User: The target is a putative transposase from Bacillales, possibly a single domain of it: MYGYKLLAECLWNQYRLKLNHKKSYRLCKALDILQPQRQKRFKHPRKLPENRVITGPNQLWQMDIKYGYVAGRDRHFFVLSIIDVFTRVIVGYYRGSSCEAKHVCQTLWRAISSHSKAQDELPVVRTDNGPQFVSHLFGDMCESWEITHERIPPRTPDLNAFIESFHSLLERDVFGKEEFSTFEEAYAAVDQYMDFYNNRRMHTSLRKMPPVKFSEWVMSLDDRSKFFWPRKNVK

The starting nanobody, numbered sequentially along its chain, is: QVQLAESGGGLVQPGGSLRLSCSASGGGTIFHNMGWYRQAPGKQRELVASIEPFDDDDTNYADSVKGRFTISRDNVEKRVYLEMNNLKPEDTAVYYCNAATMKRSYWGQGTQVTVSS

Predicted complex (target, then binder):
């Protein structure tokens, strides 16, 4: 431990650091030697999911990370996906050999920038309790961007069901259909599937439209109440 | 609340170089889209360069400055820089630092850059 007084005595003692004593405090502070007890940062408070009625796009987004496997490298890779609960559009995704909190933050920034306008309310973002989502970096980002972050309680899978359903499709239709020799093959397959899912994969629950087409169509309606989520008799 | 302060402006001859610096307080630059804008007399403020949150390589430049100007960010010192090379008289303007999220936009007071023989 460097005490302020000990370091000040060294500086005052003339050697190479014949600094004025009036400067010694500022030098200690600049060198981070005074050691203000580095406060252990409290984790951001958990906000539990609210019972919400979703009446349009960009109100509630669900986000989660799924692992894939590259057989030719005997290594896993990561896919982060963000789904809009109302339209089922994948509004953003990331794939890479690692998925850190900063990658989650970047992906979310780009998704919001692409899908929300400055005057609109920002989506509520819902996740599980994965390490990236409980990190100080992610929480600080949510505060800075004024995003409401909800974390589901344990053993409540229905609260994140849309992203879980999407990841089941990704597993079935991409990861389960082929073995990948390289990361580049795996990433290309993910990229192609994201485009197919959003733009060409039809869903009965979306009037047999792909998510992007449904999103455009539903926003042209005078009355969207038939598509509110949850429907009547919630739960 | 983010507070921004620019420095490094001044008078320079055509072909010269300047480095603008923007210090930020009240929030980390990593959370914001950081940018430099400029406004010449009688003109609208225009984007010069920007850099995305959480990314040091995803930059955007106005066509008029590509190849001559470079934006960079130091998240530890909470500073944003604009290296300006091969300056031209049309680069003369007040340069403003900007920090933005989807909901908030914060501006510095500006620093004058004058490129004149």
């Amino acid at each position: 431990m460097y005490g302020y007084k000990l370091l000040a005595e060294c500086l005052w003692n003339q050697y190479r650091l014949k600094l004025n004593h009036k400067k010694s405090y500022r030098l200690c502070k600049a060198l981070d030697i005074l050691q203000p007890q580095r406060q252990k940062r409290f984790k951001h408070p958990r906000k539990l999911p609210e019972n919400r009625v979703i009446t349009g796009p960009n109100q509630l987004w669900q986000m989660d990370i799924k692992y894939g496997y590259v057989a030719g490298r005997d290594r896993h890779f990561f896919v982060l996906s963000i789904i809009d609960v109302f339209t089922r559009v994948i509004v953003g995704y990331y794939r890479g050999s690692s998925c850190e909190a900063k990658h989650v933050c970047q992906t979310l920034w780009r998704a919001i920038s692409s899908h929300s306008k400055a005057q609109d309310e920002l989506p509520v973002v819902r996740t599980d309790n994965g390490p990236q989502f409980v990190s100080h970096l992610f929480g600080d980002m949510c505060e800075s961007w004024e995003i409401t972050h909800e974390r589901i309680p344990p053993r409540t899978p229905d609260l994140n069901a849309f992203i879980e359903s999407f990841h089941s499709l990704l597993e079935r239709d991409v990861f389960g259909k082929e073995e990948f020799s390289t990361f580049e093959e795996a990433y290309a397959a993910v990229d192609q599937y994201m485009d197919f899912y959003n733009n060409r994969r039809m869903h009965t629950s979306l009037r047999k439209m792909p998510p992007v087409k449904f999103s455009e169509w539903v926003m042209s309606l005078d009355d969207r109440s038939k598509f509110f989520w949850p429907r009547k008799n919630v739960k | 609340q983010v507070q921004l302060a620019e420095s490094g402006g001044g008078l320079v001859q055509p072909g010269g170089s300047l480095r603008l610096s923007c210090s930020a307080s009240g929030g980390g630059t990593i959370f914001h889209n950081m940018g430099w804008y400029r406004q010449a007399p009688g003109k609208q403020r225009e984007l010069v360069a920007s850099i995305e949150p959480f990314d040091d390589d995803d930059t955007n430049y106005a066509d008029s400055v590509k190849g001559r100007f470079t934006i960079s960010r130091d998240n530890v010192e909470k500073r944003v820089y604009l290296e300006m090379n091969n300056l031209k008289p049309e680069d003369t303007a007040v340069y403003y630092c900007n920090a933005a999220t989807m909901k908030r936009s914060y501006w510095g007071q500006g620093t004058q850059v004058t490129v004149s023989s």

Model: All structures and binding effects here are computed, not measured.

User: Say we engineer E52N into the binder. Gain, loss, or no real change in binding?

Model: A large predicted loss. In the binder's CDR2, E52 forms a salt bridge with target R110. Asparagine is shorter and uncharged, which may explain why the variant has no reliable placement on the target. The starting sequence remains the working design.

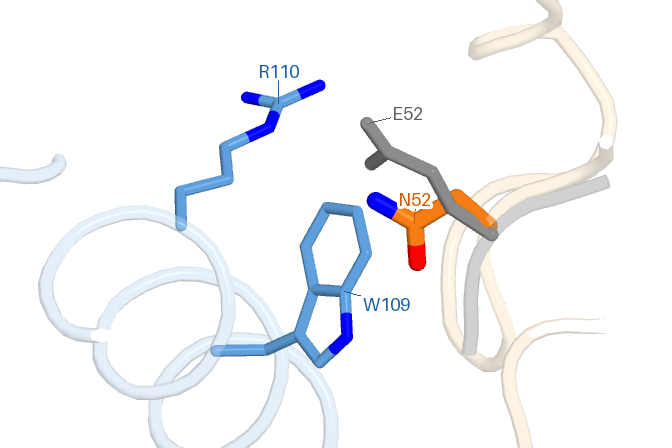
E52N beside target W109 and R110, with the old side chain gray, the new one orange and target residues blue. Each close-up shows one of several predicted models, with close polar atoms joined by dashes; the text follows the consensus of the predictions, so the two can differ.

User: What is the expected binding outcome of D58G, T101L and M102N?

Model: Probably greatly diminished binding. Binder D58 pairs with target R110, while in CDR3, T101 rests against target W145 and M102 nestles among W109, I112, L122 and W145. The variant has no convincing bound structure. Polar asparagine may suit that hydrophobic patch poorly, but this step cannot separate the mutations.

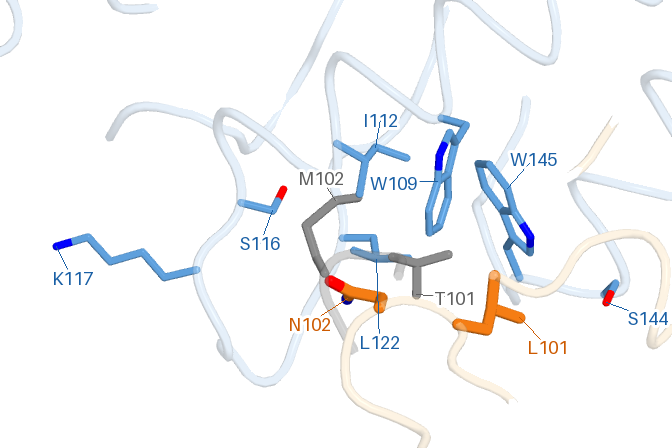
M102N and T101L, with target residues including W109, I112, L122 and W145.

User: Pick the word for binding with E52D, F54T and D55G: stronger or weaker?

Model: Much weaker, by prediction. Binder E52 and D55 both form salt bridges with target R110. Between them, F54 lies against target K102, C105, Q106, L137, M141 and W145. Removing that ring while shortening one acid and losing another plausibly undermines CDR2, and no dependable pose emerges.

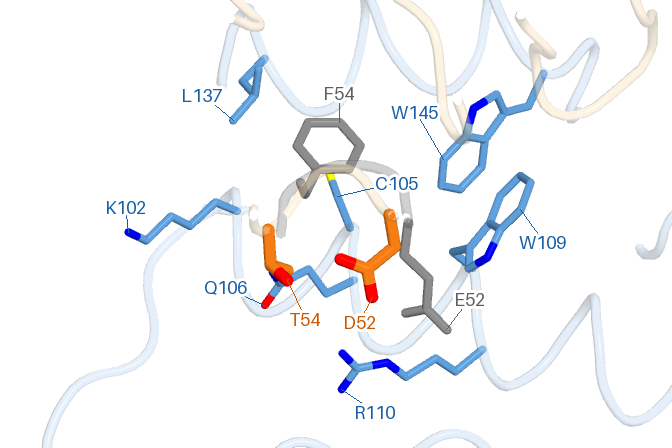
F54T and E52D laid onto the earlier pose, near target Q106, W109, R110 and W145.

User: Tell me plainly whether H32L helps or harms binding.

Model: It harms predicted binding. H32, in CDR1, only grazes target S144, and leucine makes no lasting contact. Elsewhere, binder D55 loses its salt bridge to target R110, and binder K103 its hydrogen bond to the target's D120 backbone. The effect may be indirect, as the local contacts do not explain it.

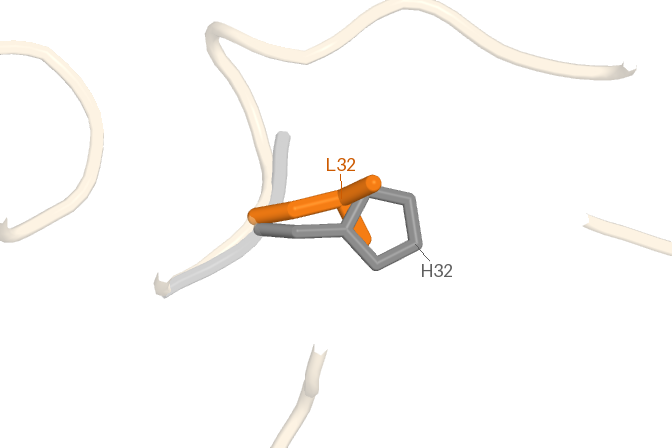
H32L with the old binder laid onto the new pose and no target residue near enough to draw.

User: Following F31M, F54W and T101E, how does the binder compare with the working design?

Model: It is predicted to bind far worse. In CDR1, F31 covers target L137, D140, M141 and S144, and its backbone hydrogen-bonds to W145. This step removes that ring, enlarges binder F54 and puts a charge where T101 meets target W145. Any of these could hurt, and the new pose is too uncertain to say which.

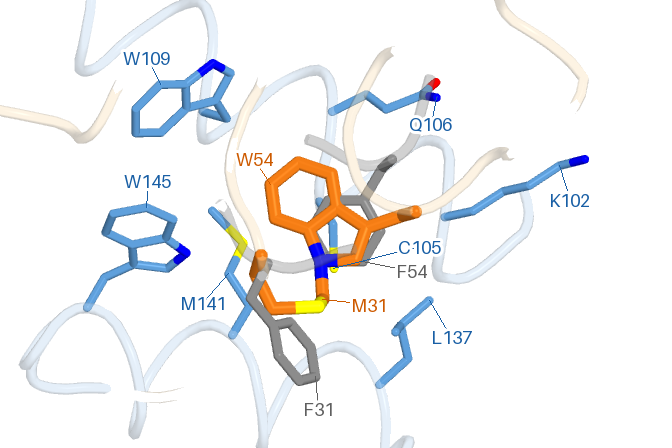
F54W and F31M, with target residues including C105, Q106, L137, M141 and W145.

User: Should P53T be avoided?

Model: Yes, predicted binding drops sharply. The ring of P53, in CDR2, sits against target W109 and W145, whereas the threonine variant cannot be placed reliably. Proline probably offers both a nonpolar surface for the tryptophans and a restraint on the loop's shape.

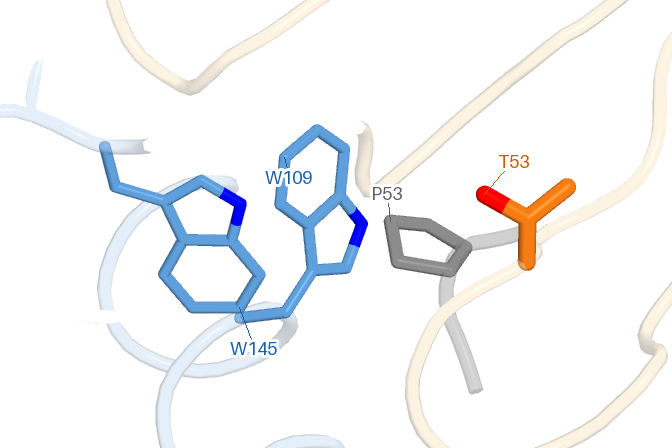
P53T laid onto the earlier pose, beside target W109 and W145.

User: Say we introduce F31Q, T101I and R104K. Gain, loss, or no real change?

Model: A large computed loss. Binder F31 and T101 contact the target helix bearing M141 and W145, and R104, in CDR3, forms a salt bridge with target E146. Glutamine adds polarity, isoleucine adds bulk and lysine reshapes the positive charge. With no trustworthy pose, the cause stays open.

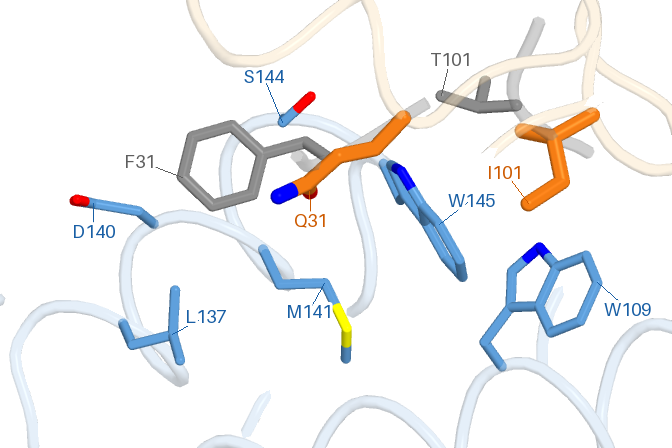
F31Q and T101I, near target L137, D140, M141, S144 and W145.

User: What outcome is expected from F31Y, D55E and M102D?

Model: Probably much poorer binding, so the working design is still the starting one. Binder F31 gains a hydroxyl, the acid facing target R110 lengthens, and no clear binding mode remains. Replacing methionine with a charge beside target W109, I112 and L122 looks costly, although that mutation is not isolated.

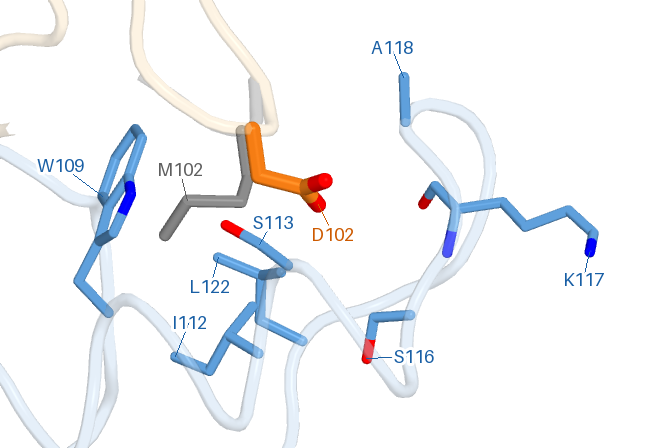
M102D laid onto the earlier pose, with target residues including W109, I112 and L122.

User: Which word fits the M102P variant's binding: stronger or weaker?

Model: Stronger, as modelled, and M102P enters the working design. Proline keeps methionine's contacts with target W109, I112, L122 and W145, and binder E52 now also leans on W109. A compact nonpolar ring may serve the same patch while making CDR3 less flexible.

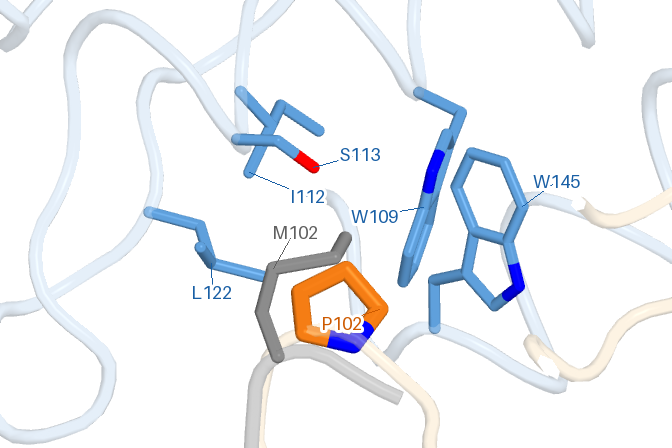
M102P among target W109, I112, S113, L122 and W145.

User: Plainly, does R104H help or harm?

Model: Neither, really, in the prediction. The salt bridge to target E146 becomes a hydrogen bond, and binder D55 settles against target Q106. A polar partner for E146 may be enough. The working design keeps R104.

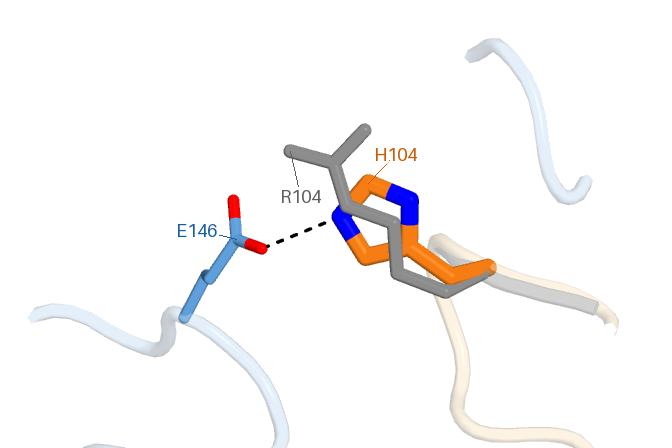
R104H beside target E146.

User: After F31V, D55L and P102Q, how does binding compare with the working design?

Model: It is predicted to be far worse. V31 keeps the backbone hydrogen bond to target W145 but loses the ring's packing. Q102 touches W145 and hydrogen-bonds to the target's A118 backbone, giving up W109, I112 and L122. Binder N33, F54 and K103 also lose contact with target W109, W145 and L122, respectively. L55 lies against target Q106, W109 and R110, where D55 only skims Q106, but that apparently cannot compensate.

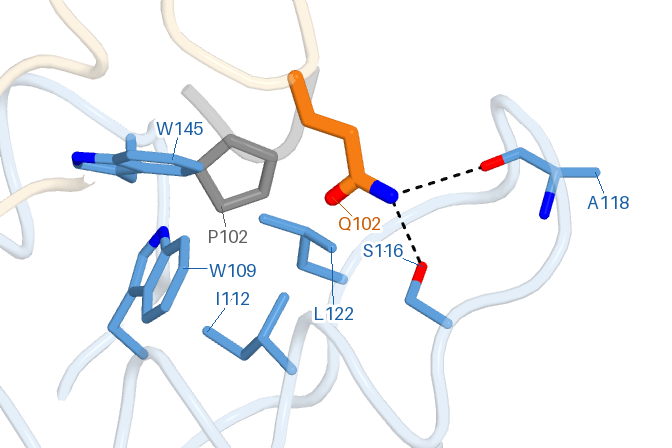
P102Q, with target residues including W109, I112, A118, L122 and W145.

User: Should the combination of P53S, F54Y and R104N be avoided?

Model: Yes, expected binding falls steeply. Serine removes the proline ring from target W109 and W145, tyrosine adds a hydroxyl at a largely nonpolar site, and asparagine cannot form a salt bridge with target E146. The variant has no well-defined pose, and no single mutation can be blamed.

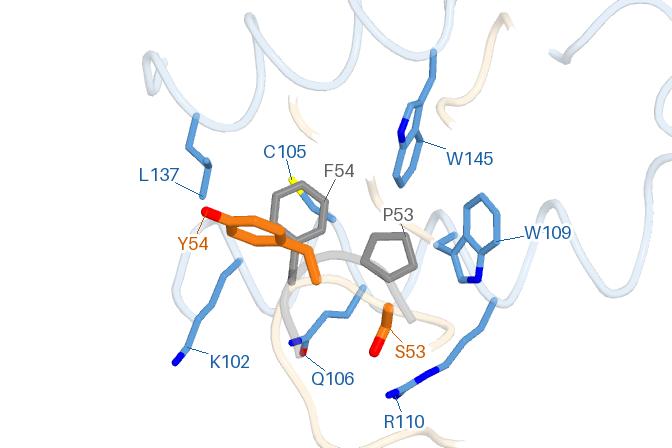
F54Y and P53S laid onto the earlier pose, near target C105, Q106, W109 and W145.

User: Say we make F54S alone. Gain, loss, or no real change?

Model: A large predicted loss. Binder F54 fits against target C105, Q106, L137, M141 and W145, with a backbone hydrogen bond to Q106. Serine holds no stable contact, suggesting that it is too small and polar to fill this space.

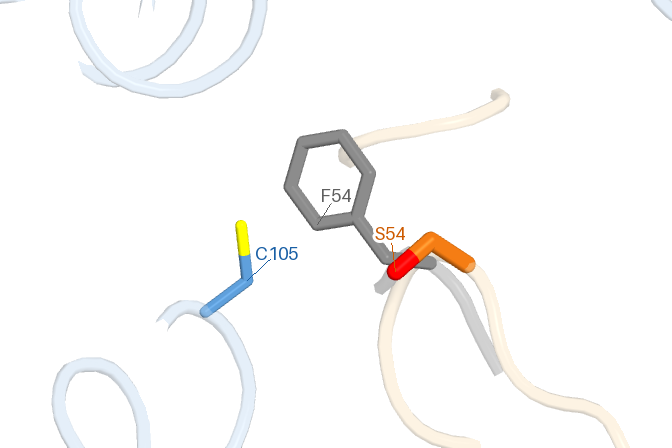
F54S with the old binder laid onto the new pose, near target C105.

User: What is the expected outcome of F54Q?

Model: Probably greatly reduced binding. Glutamine is longer than serine, yet it only brushes target Q106 and L137. Together, these variants suggest that the site needs phenylalanine's broad hydrophobic face, which a longer polar chain cannot supply.

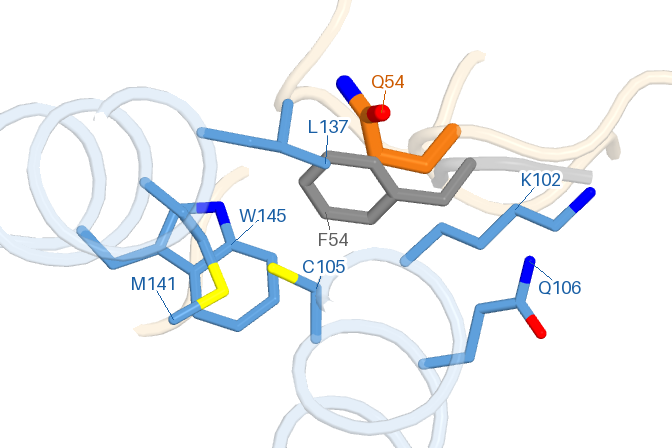
F54Q among target K102, C105, Q106, L137, M141 and W145.

User: Choose a word for binding with F31A, D55E and D58S: stronger or weaker?

Model: Neither; it is predicted to be about equal, and the working design stays. A31 loses the ring's packing but retains the backbone hydrogen bond to target W145. E55, like D55, only skims target Q106, and S58 replaces the salt bridge to target R110 with a hydrogen bond. The binder's F31 ring and D58 charge thus seem dispensable, at least in this combination.

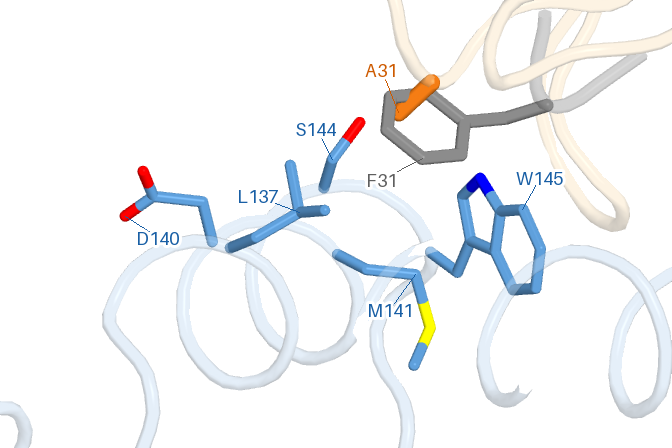
F31A beside target L137, D140, M141, S144 and W145.

User: Tell me whether I30V, P53V and P102I together help or harm.

Model: They harm modelled binding badly. I102 keeps proline's target partners, but V53 loses hold of target W109 and W145, and the pose shifts. Binder V30, unlike I30, engages target D140, M141, S144 and W145, while binder F31 leaves D140, M141 and S144. Binder H32 gains contact with both tryptophans, and K103 with W145. Losing P53 may matter, as P53T suggests, but this step does not isolate it.

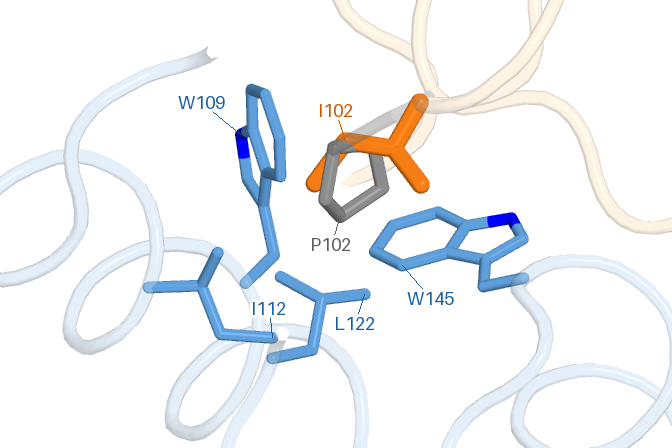
P102I among target W109, I112, L122 and W145.

User: Following H32Y, N33L and K103R, how does the binder compare with the working design?

Model: It is predicted to bind better, and all three mutations are kept. Y32 has no persistent target contact, L33 lies against target W109 as N33 does, and R103 preserves lysine's contacts with target L122 and E146. Binder E52 switches from packing against W109 to hydrogen-bonding with it. Leucine may suit the tryptophan better than asparagine does, but the contacts change little and single out no mutation.

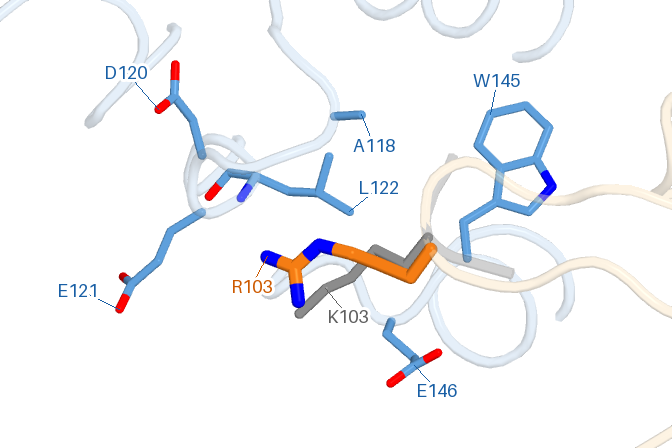
K103R, with target residues including D120, E121, L122 and E146.

User: Which design is best overall?

Model: The one carrying H32Y, N33L, M102P and K103R, which has a confidently modelled interface and is predicted to bind far better than the start: QVQLAESGGGLVQPGGSLRLSCSASGGGTIFYLMGWYRQAPGKQRELVASIEPFDDDDTNYADSVKGRFTISRDNVEKRVYLEMNNLKPEDTAVYYCNAATPRRSYWGQGTQVTVSS

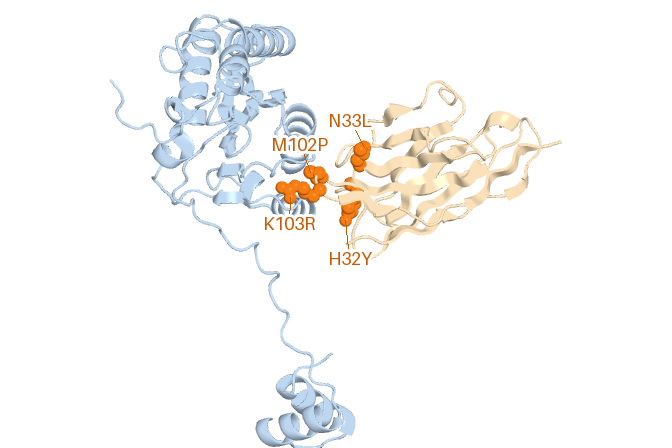
The final complex, with the target pale blue, the binder pale orange and side chains that differ from the start as orange spheres.

User: What does this target want from a binder?

Model: The predictions favor nonpolar packing around target W109 and W145. On the binder, that means phenylalanine at 54, proline at 53, and proline over methionine at 102, with L33 and T101 alongside. Binder F31 adds packing and a backbone hydrogen bond, though alanine is tolerated there in one combination.

Around that core, they favor complementary polar groups: binder E52 hydrogen-bonding to target W109, binder D55 and D58 facing target R110, and binder R103 and R104 near target E146. Hydrogen bonds appear able to replace the salt bridges at 58 and 104.

They argue against E52N, P53T, H32L and polar replacements for F54. Polar or charged residues at binder position 102 also look unfavorable, although that evidence comes only from combined mutations.